Researcher: The target is the heme NO binding protein from Halomonas, possibly just one domain of it, and the binder is a 70-residue minibinder.

Target sequence: MKGMIFVELMNFMDESFGADFTERVIEQADLPNEAAFTTVGNYPSEHAGALVEAASLLADADAAGLCEAFGRYLFQRFEVRFPHLLHRYASARELLDHVQSHIHEEVKVIYPGATPPSVTTHECEGGYIVAYRSHRAFAHIAFGLVQQCIVFYSEHSRVEWCPDSVSDHARFIIRPGTDSDAI

Starting design: QEFTYEEALEILEEIADSNSGDAADEAEEFLFEEYMSFSFFSSFEDDEDDEEFYRVFDREARKLLRKARQ

A model of the two together, with the target as the first chain:
Amino acid sequence: MKGMIFVELMNFMDESFGADFTERVIEQADLPNEAAFTTVGNYPSEHAGALVEAASLLADADAAGLCEAFGRYLFQRFEVRFPHLLHRYASARELLDHVQSHIHEEVKVIYPGATPPSVTTHECEGGYIVAYRSHRAFAHIAFGLVQQCIVFYSEHSRVEWCPDSVSDHARFIIRPGTDSDAI
Amino acid sequence: QEFTYEEALEILEEIADSNSGDAADEAEEFLFEEYMSFSFFSSFEDDEDDEEFYRVFDREARKLLRKARQ
Repeated sequence: MKGMIFVELMNFMDESFGADFTERVIEQADLPNEAAFTTVGNYPSEHAGALVEAASLLADADAAGLCEAFGRYLFQRFEVRFPHLLHRYASARELLDHVQSHIHEEVKVIYPGATPPSVTTHECEGGYIVAYRSHRAFAHIAFGLVQQCIVFYSEHSRVEWCPDSVSDHARFIIRPGTDSDAI
Repeated sequence: QEFTYEEALEILEEIADSNSGDAADEAEEFLFEEYMSFSFFSSFEDDEDDEEFYRVFDREARKLLRKARQ
């Protein structure tokens, strides 16, 4: 997992719960590097799991809910850093289609036989489905990213888990919200 | 002169913040694509696949910096 994700996770905890909380999370997780992450470093993904688990215990909060909140935070960082690049896309679906196309092209050049993670969209009655596939149990972060993506494009849509979702293969249903949400 | 990946990213961020010319636009677009890619696809099947994927961005950052400094 890229160190940038860990740096953003530390920032998320600092902003959400304060620096004292983050210090307690780091102590509880007992990581070999004492959470000395760099943005460019590569670190085991189980270290992210340990940090989220520690945060869940110390905050008395659901781990999945923390991951979803972190996913929303990650997208808010895009809104701050790259607002005009995000405005190149007319919708959340357009952005998600770009993400899939870009990653898939880069991976094919390096790993022709690999099965990369994917974000794909397809039509369904009353909306569309985002099919997220990853080999790790981080679909809740992707769910949060999609939620905030929809908010950014001012799409008053609801994002819900499909019942057939599993930790490495999730489906998110996007449908129009209520009329009160549209106002 | 050879740069580390971290040094290349720091310089590309400075170039992007200059908000001046094609080099600034290319730097900002690279940083956007990198950040998006790592956020949505933070994990592959194993850590070796992740590492190879990350090297694509390391190579492209260095190439872009060399172009911008010509």

How does it sit?

Modeller: All structures and outcomes here are computed, with no experimental confirmation. The binder's second helix lays F32, Y35, M36 and F40 against a hydrophobic target surface that includes F78, F82, L85 and V99. The following loop reaches the target's N-terminus, P117 and R136, while the third helix meets target E106 and I110.

Researcher: What does V56→R do? That third-helix valine rests on target E106 and I110.

Modeller: It is predicted to be helpful and becomes the parent sequence. Arginine keeps both contacts and adds a salt bridge to E106. A longer, polar side chain probably suits this acidic neighbour better than valine.

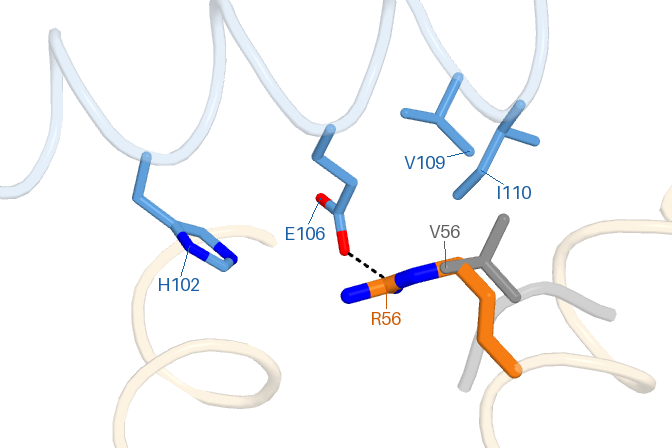
V56→R near target E106 and I110, with the old side chain gray, the new one orange and target residues blue. Only one of the repeated predictions is pictured each time, with dashes for its possible hydrogen bonds; the text follows the consensus of the predictions, so the two can differ.

Researcher: Take E28→D, F38→M and S43→G together. In the second helix, E28 touches target F82 and L85, and F38 touches target K2, M4 and I5. The loop's S43 grazes target M1 and R136.

Modeller: This variant is predicted to bind better, and all three changes carry forward. D28 gains a hydrogen bond to target H84, M38 stays on K2 and M4, and G43 still brushes R136. No single change can take the credit.

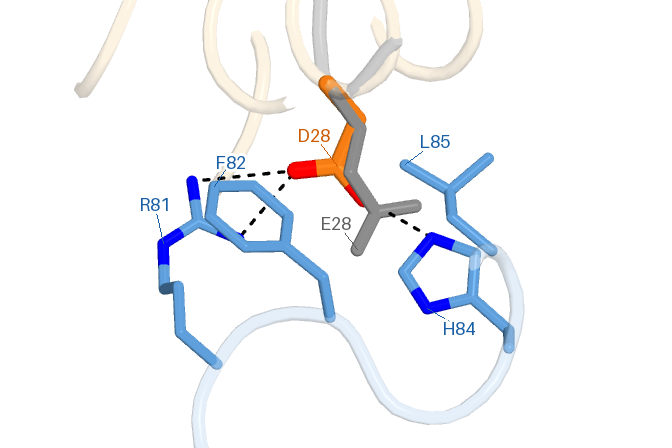
E28→D with target R81, F82, H84 and L85.

Researcher: And E33→R, E34→I and F44→Y? E33 hydrogen-bonds to target H98, E34 sits near the similarly charged target E106, and the loop's F44 lies against target I103, V107 and Y111.

Modeller: The combination is predicted to be very harmful, so the parent sequence stays. R33 loses the H98 bond, I34 hardly reaches E106, and Y44 trades I103 and V107 for target I110 and P117. Either loss could matter.

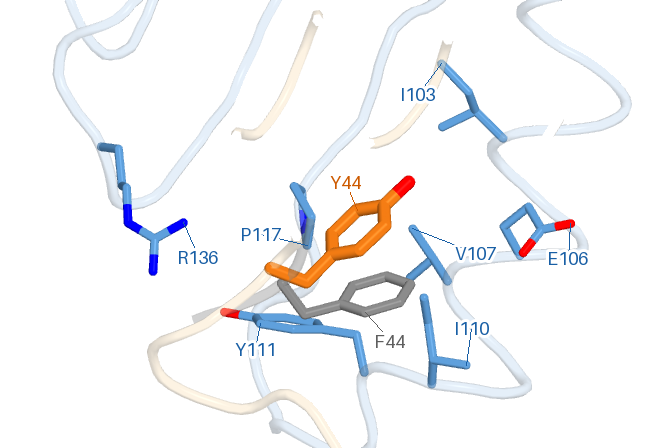
F44→Y with target I103, V107, I110, Y111 and P117.

Researcher: What about E52→I, where the third helix touches target I110?

Modeller: It is predicted to bind much worse and is dropped. Isoleucine still touches I110. Elsewhere, binder F40 loses target V99 and binder D46 loses its hydrogen bonds to target S45, but the contacts do not clearly explain so large an effect.

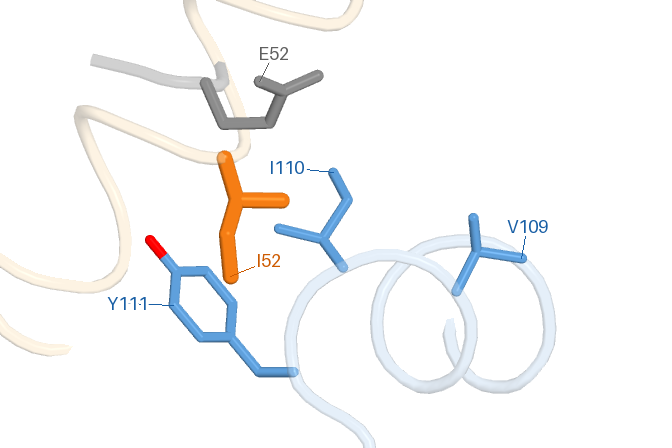
E52→I with target V109, I110 and Y111.

Researcher: Consider E6→D, F40→D and F41→I. In the first helix, E6 touches target V40. F40 lies against target L96, V99 and L145, and F41, in the loop, against target I103, P117, S118, V119 and Y132.

Modeller: These are predicted to be very harmful together and are not kept. The binder shifts, D6 has no consistent contact, D40 retains only a backbone hydrogen bond to Y132, and I41 just grazes Y132 and L145. Removing two rings from a hydrophobic surface is the likely cause, though neither is isolated here.

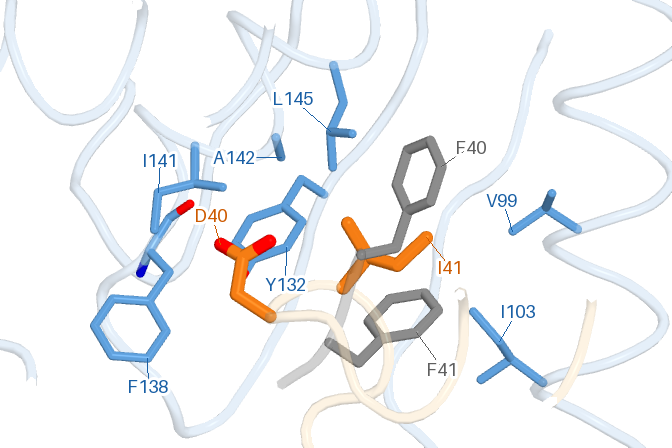
F40→D and F41→I with target V99, I103, Y132 and L145.

Researcher: How does G43→A fare? The glycine only brushes target R136.

Modeller: It is predicted to bind worse, so glycine stays. Alanine lightly touches target Y132, R136 and F138, while binder F40 loses its backbone bond to Y132. The loop may need glycine's small size or backbone freedom.

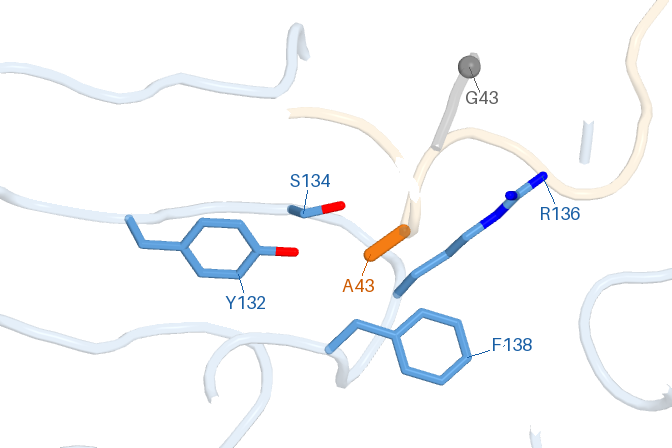
G43→A with target Y132, S134, R136 and F138.

Researcher: What of S42→P, next door? The serine touches target M1.

Modeller: That is predicted to be helpful and joins the parent sequence. Proline keeps M1 and adds target I5 and F138, and binder M38 also reaches I5. The compact ring plausibly fits this nonpolar spot while stiffening the loop.

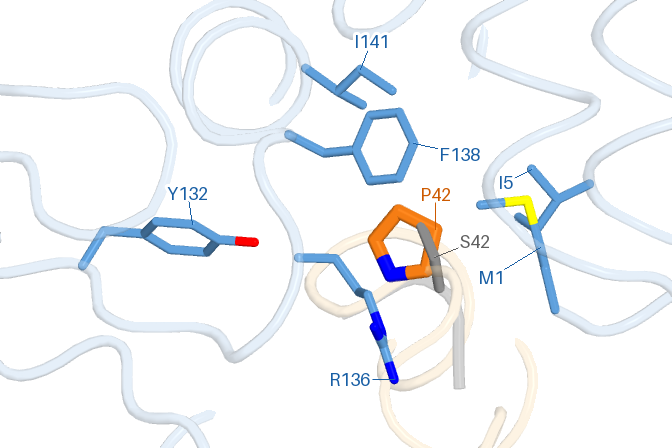
S42→P with target M1, I5, F138 and I141.

Researcher: And F41→D alone? The ring spans target I103, P117, S118, V119 and Y132.

Modeller: The variant is predicted to bind worse and is set aside. Aspartate keeps only P117. A short, charged side chain presumably cannot fill the largely hydrophobic space that phenylalanine occupies.

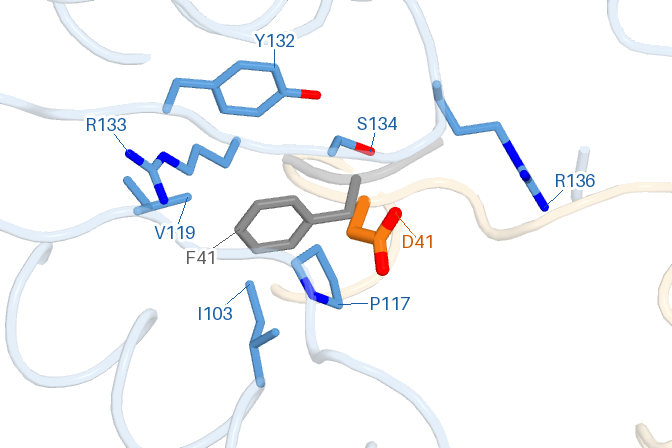
F41→D with target I103, P117, V119 and Y132.

Researcher: What does D49→N do? This loop residue has only glancing contact with target I110 and Y111.

Modeller: It is predicted to be harmless, with no gain, so the parent sequence stands. Asparagine makes the same faint contacts, suggesting that the charge matters little here.

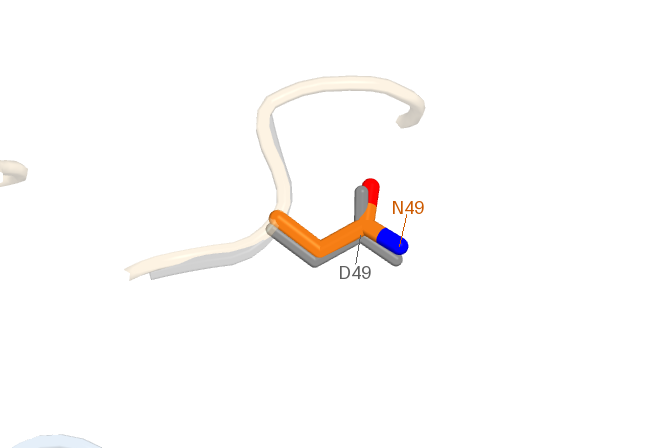
D49→N, with no target residue close enough to be drawn.

Researcher: What about P42→L? Proline sits against target M1, I5 and F138.

Modeller: Leucine is predicted to bind much worse, so proline remains. It keeps I5 and F138 and swaps M1 for target I141, while binder M38, S39 and F41 each lose a contact. Proline's advantage therefore seems to lie in its shape or rigidity, beyond simply being nonpolar.

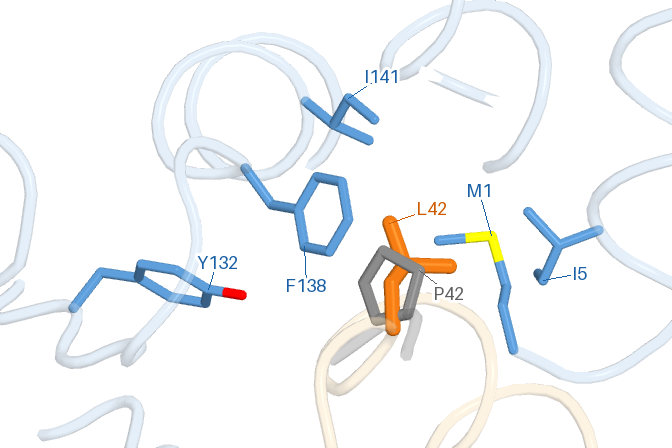
P42→L with target M1, I5, F138 and I141.

Researcher: And D50→F? This loop aspartate forms a salt bridge with target K2 and hydrogen bonds with target N42 and Y111.

Modeller: The change is predicted to be harmful and is left out. Phenylalanine settles against target V107, Y111, A114 and H135, with a backbone bond to Y111. That new packing apparently fails to repay the lost links to K2 and N42.

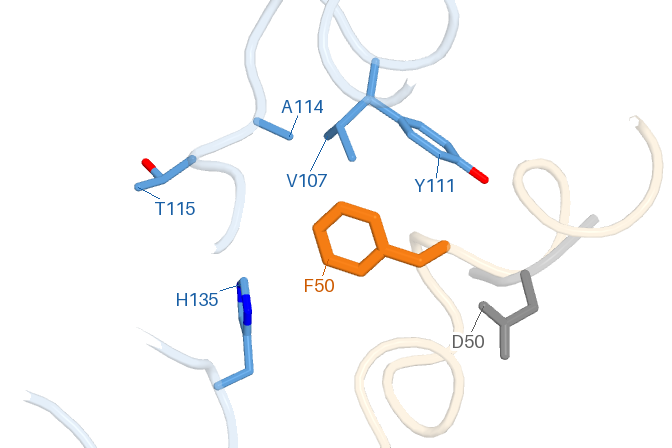
D50→F with target V107, Y111, A114 and H135.

Researcher: Take E34→Q, F44→W and E48→L. E34 lies near target E106, F44 now contacts target V107, Y111, P117 and H135, and the loop's E48 touches Y111.

Modeller: This variant is predicted to bind far worse and is not kept. Q34 grazes target H102 and E106, W44 gains target I103 but loses Y111 and H135, and L48 adds target I110. Tryptophan may be too bulky for the loop's fit, but the blame cannot be divided.

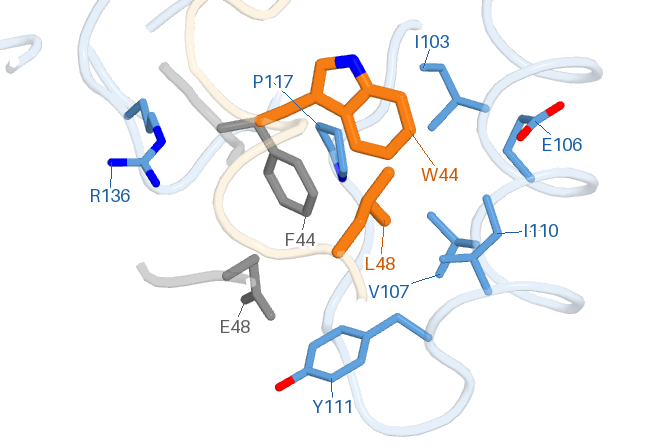
F44→W and E48→L with target I103, V107, I110, Y111 and P117.

Researcher: How about E29→L? From the second helix, the glutamate touches target L85 and forms a salt bridge with target R88.

Modeller: It is predicted to be harmless but no improvement, so glutamate stays. Leucine loses the bridge and only skims L85, which suggests that this ion pair contributes little.

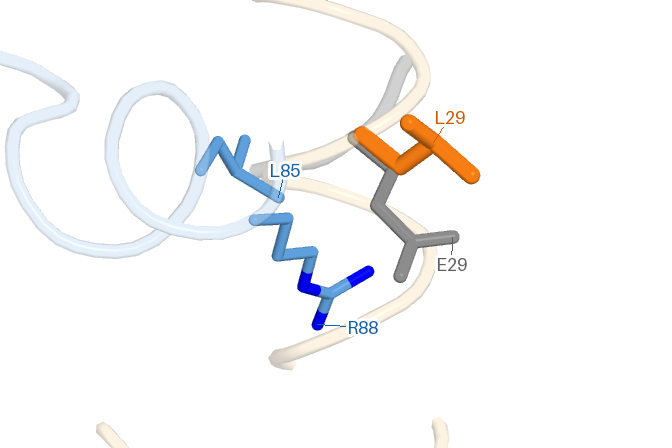
E29→L with target L85 and R88.

Researcher: What does G43→E do? The glycine's backbone now hydrogen-bonds to target R136.

Modeller: It is predicted to be harmful, and glycine is retained. Glutamate hydrogen-bonds to target S134 and the H135 backbone and touches R136 and F138, but binder M38 loses target I5 and binder E45 loses target M1. As with alanine, a side chain here seems to disturb its neighbours.

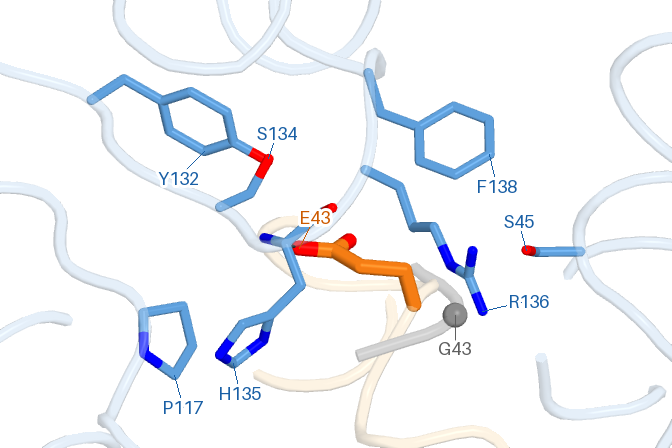
G43→E with target S134, H135, R136 and F138.

Researcher: And S39→G, F41→Y and F44→W? In the second helix, S39 touches target F78 and L145. F41 lies among target I103, P117, V119 and Y132, and F44 against target V107, Y111, P117 and H135.

Modeller: Together they are predicted to be very harmful and are dropped. The binder has no reliable placement, so new contacts cannot be read. Glycine could loosen the helix and the larger rings could crowd the loop, but both ideas are speculative.

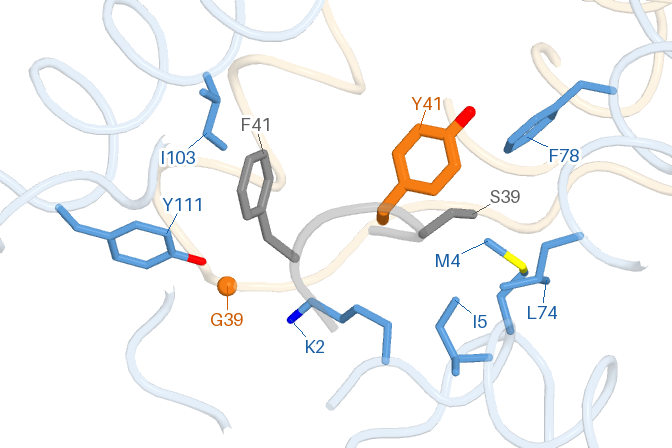
S39→G and F41→Y laid onto the parent sequence's pose, with target M4, I5, F78 and I103.

Researcher: What about R56→H? Arginine forms a salt bridge with target E106 and touches target I110.

Modeller: Histidine is predicted to bind about equally well, and arginine stays. It keeps I110 without the bridge, so that ion pair looks dispensable. What both residues offer over valine may be size and polarity.

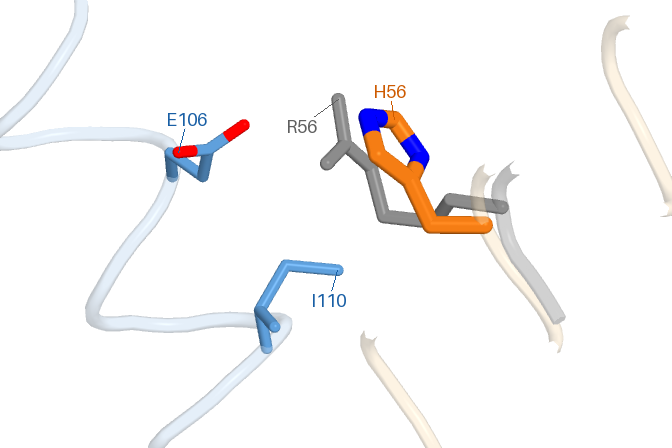
R56→H with target E106 and I110.

Researcher: And D47→E? This loop aspartate forms a salt bridge with target R136.

Modeller: It is predicted to be neutral and is not adopted. Glutamate scarcely touches R136, but binder D46 takes up a salt bridge with it, which may compensate.

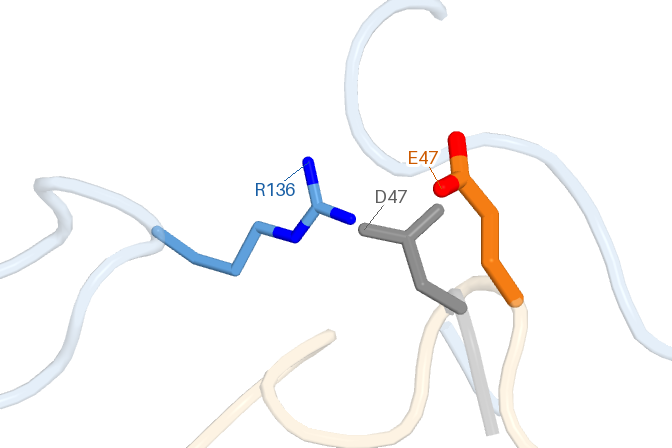
D47→E with target R136.

Researcher: Which design comes out best overall?

Modeller: The one carrying E28→D, F38→M, S42→P, S43→G and V56→R. It is predicted to bind far better than the starting design, with a confidently modelled interface.

Final design: QEFTYEEALEILEEIADSNSGDAADEADEFLFEEYMSMSFFPGFEDDEDDEEFYRRFDREARKLLRKARQ

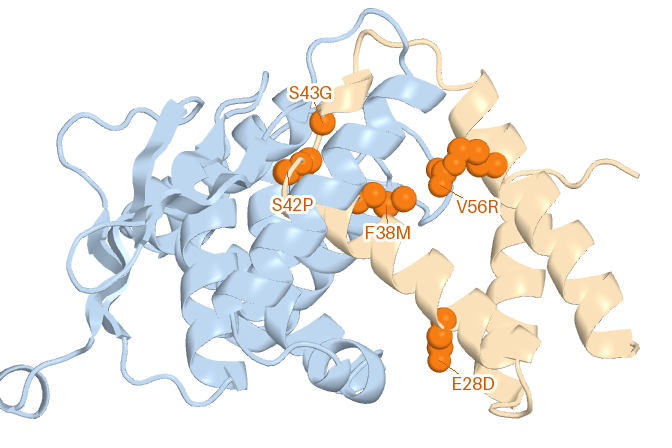
The final complex, with the target pale blue, the binder pale orange and the side chains that differ from the start as orange spheres.

Researcher: What does this target want from a binder?

Modeller: The predictions favor a hydrophobic helix face followed by a closely fitted loop. Binder F32, Y35, M36 and F40 cover the target surface around F78, F82, L85 and V99, though none is varied alone. Binder F41 supplies a ring against target I103, P117 and Y132. Binder F44 also appears worth keeping, although its replacements come only with other changes. Between those rings, the predictions favor proline at 42 and glycine at 43.

Around that core they favor polar binder residues: aspartate at 50 for target K2 and N42, glutamate at 52, and arginine or histidine at 56 near target E106 and I110. Binder positions 29, 47 and 49 tolerate the replacements tried. The changes to avoid are aspartate at 41, leucine at 42, alanine or glutamate at 43, phenylalanine at 50 and isoleucine at 52, even where they add contacts.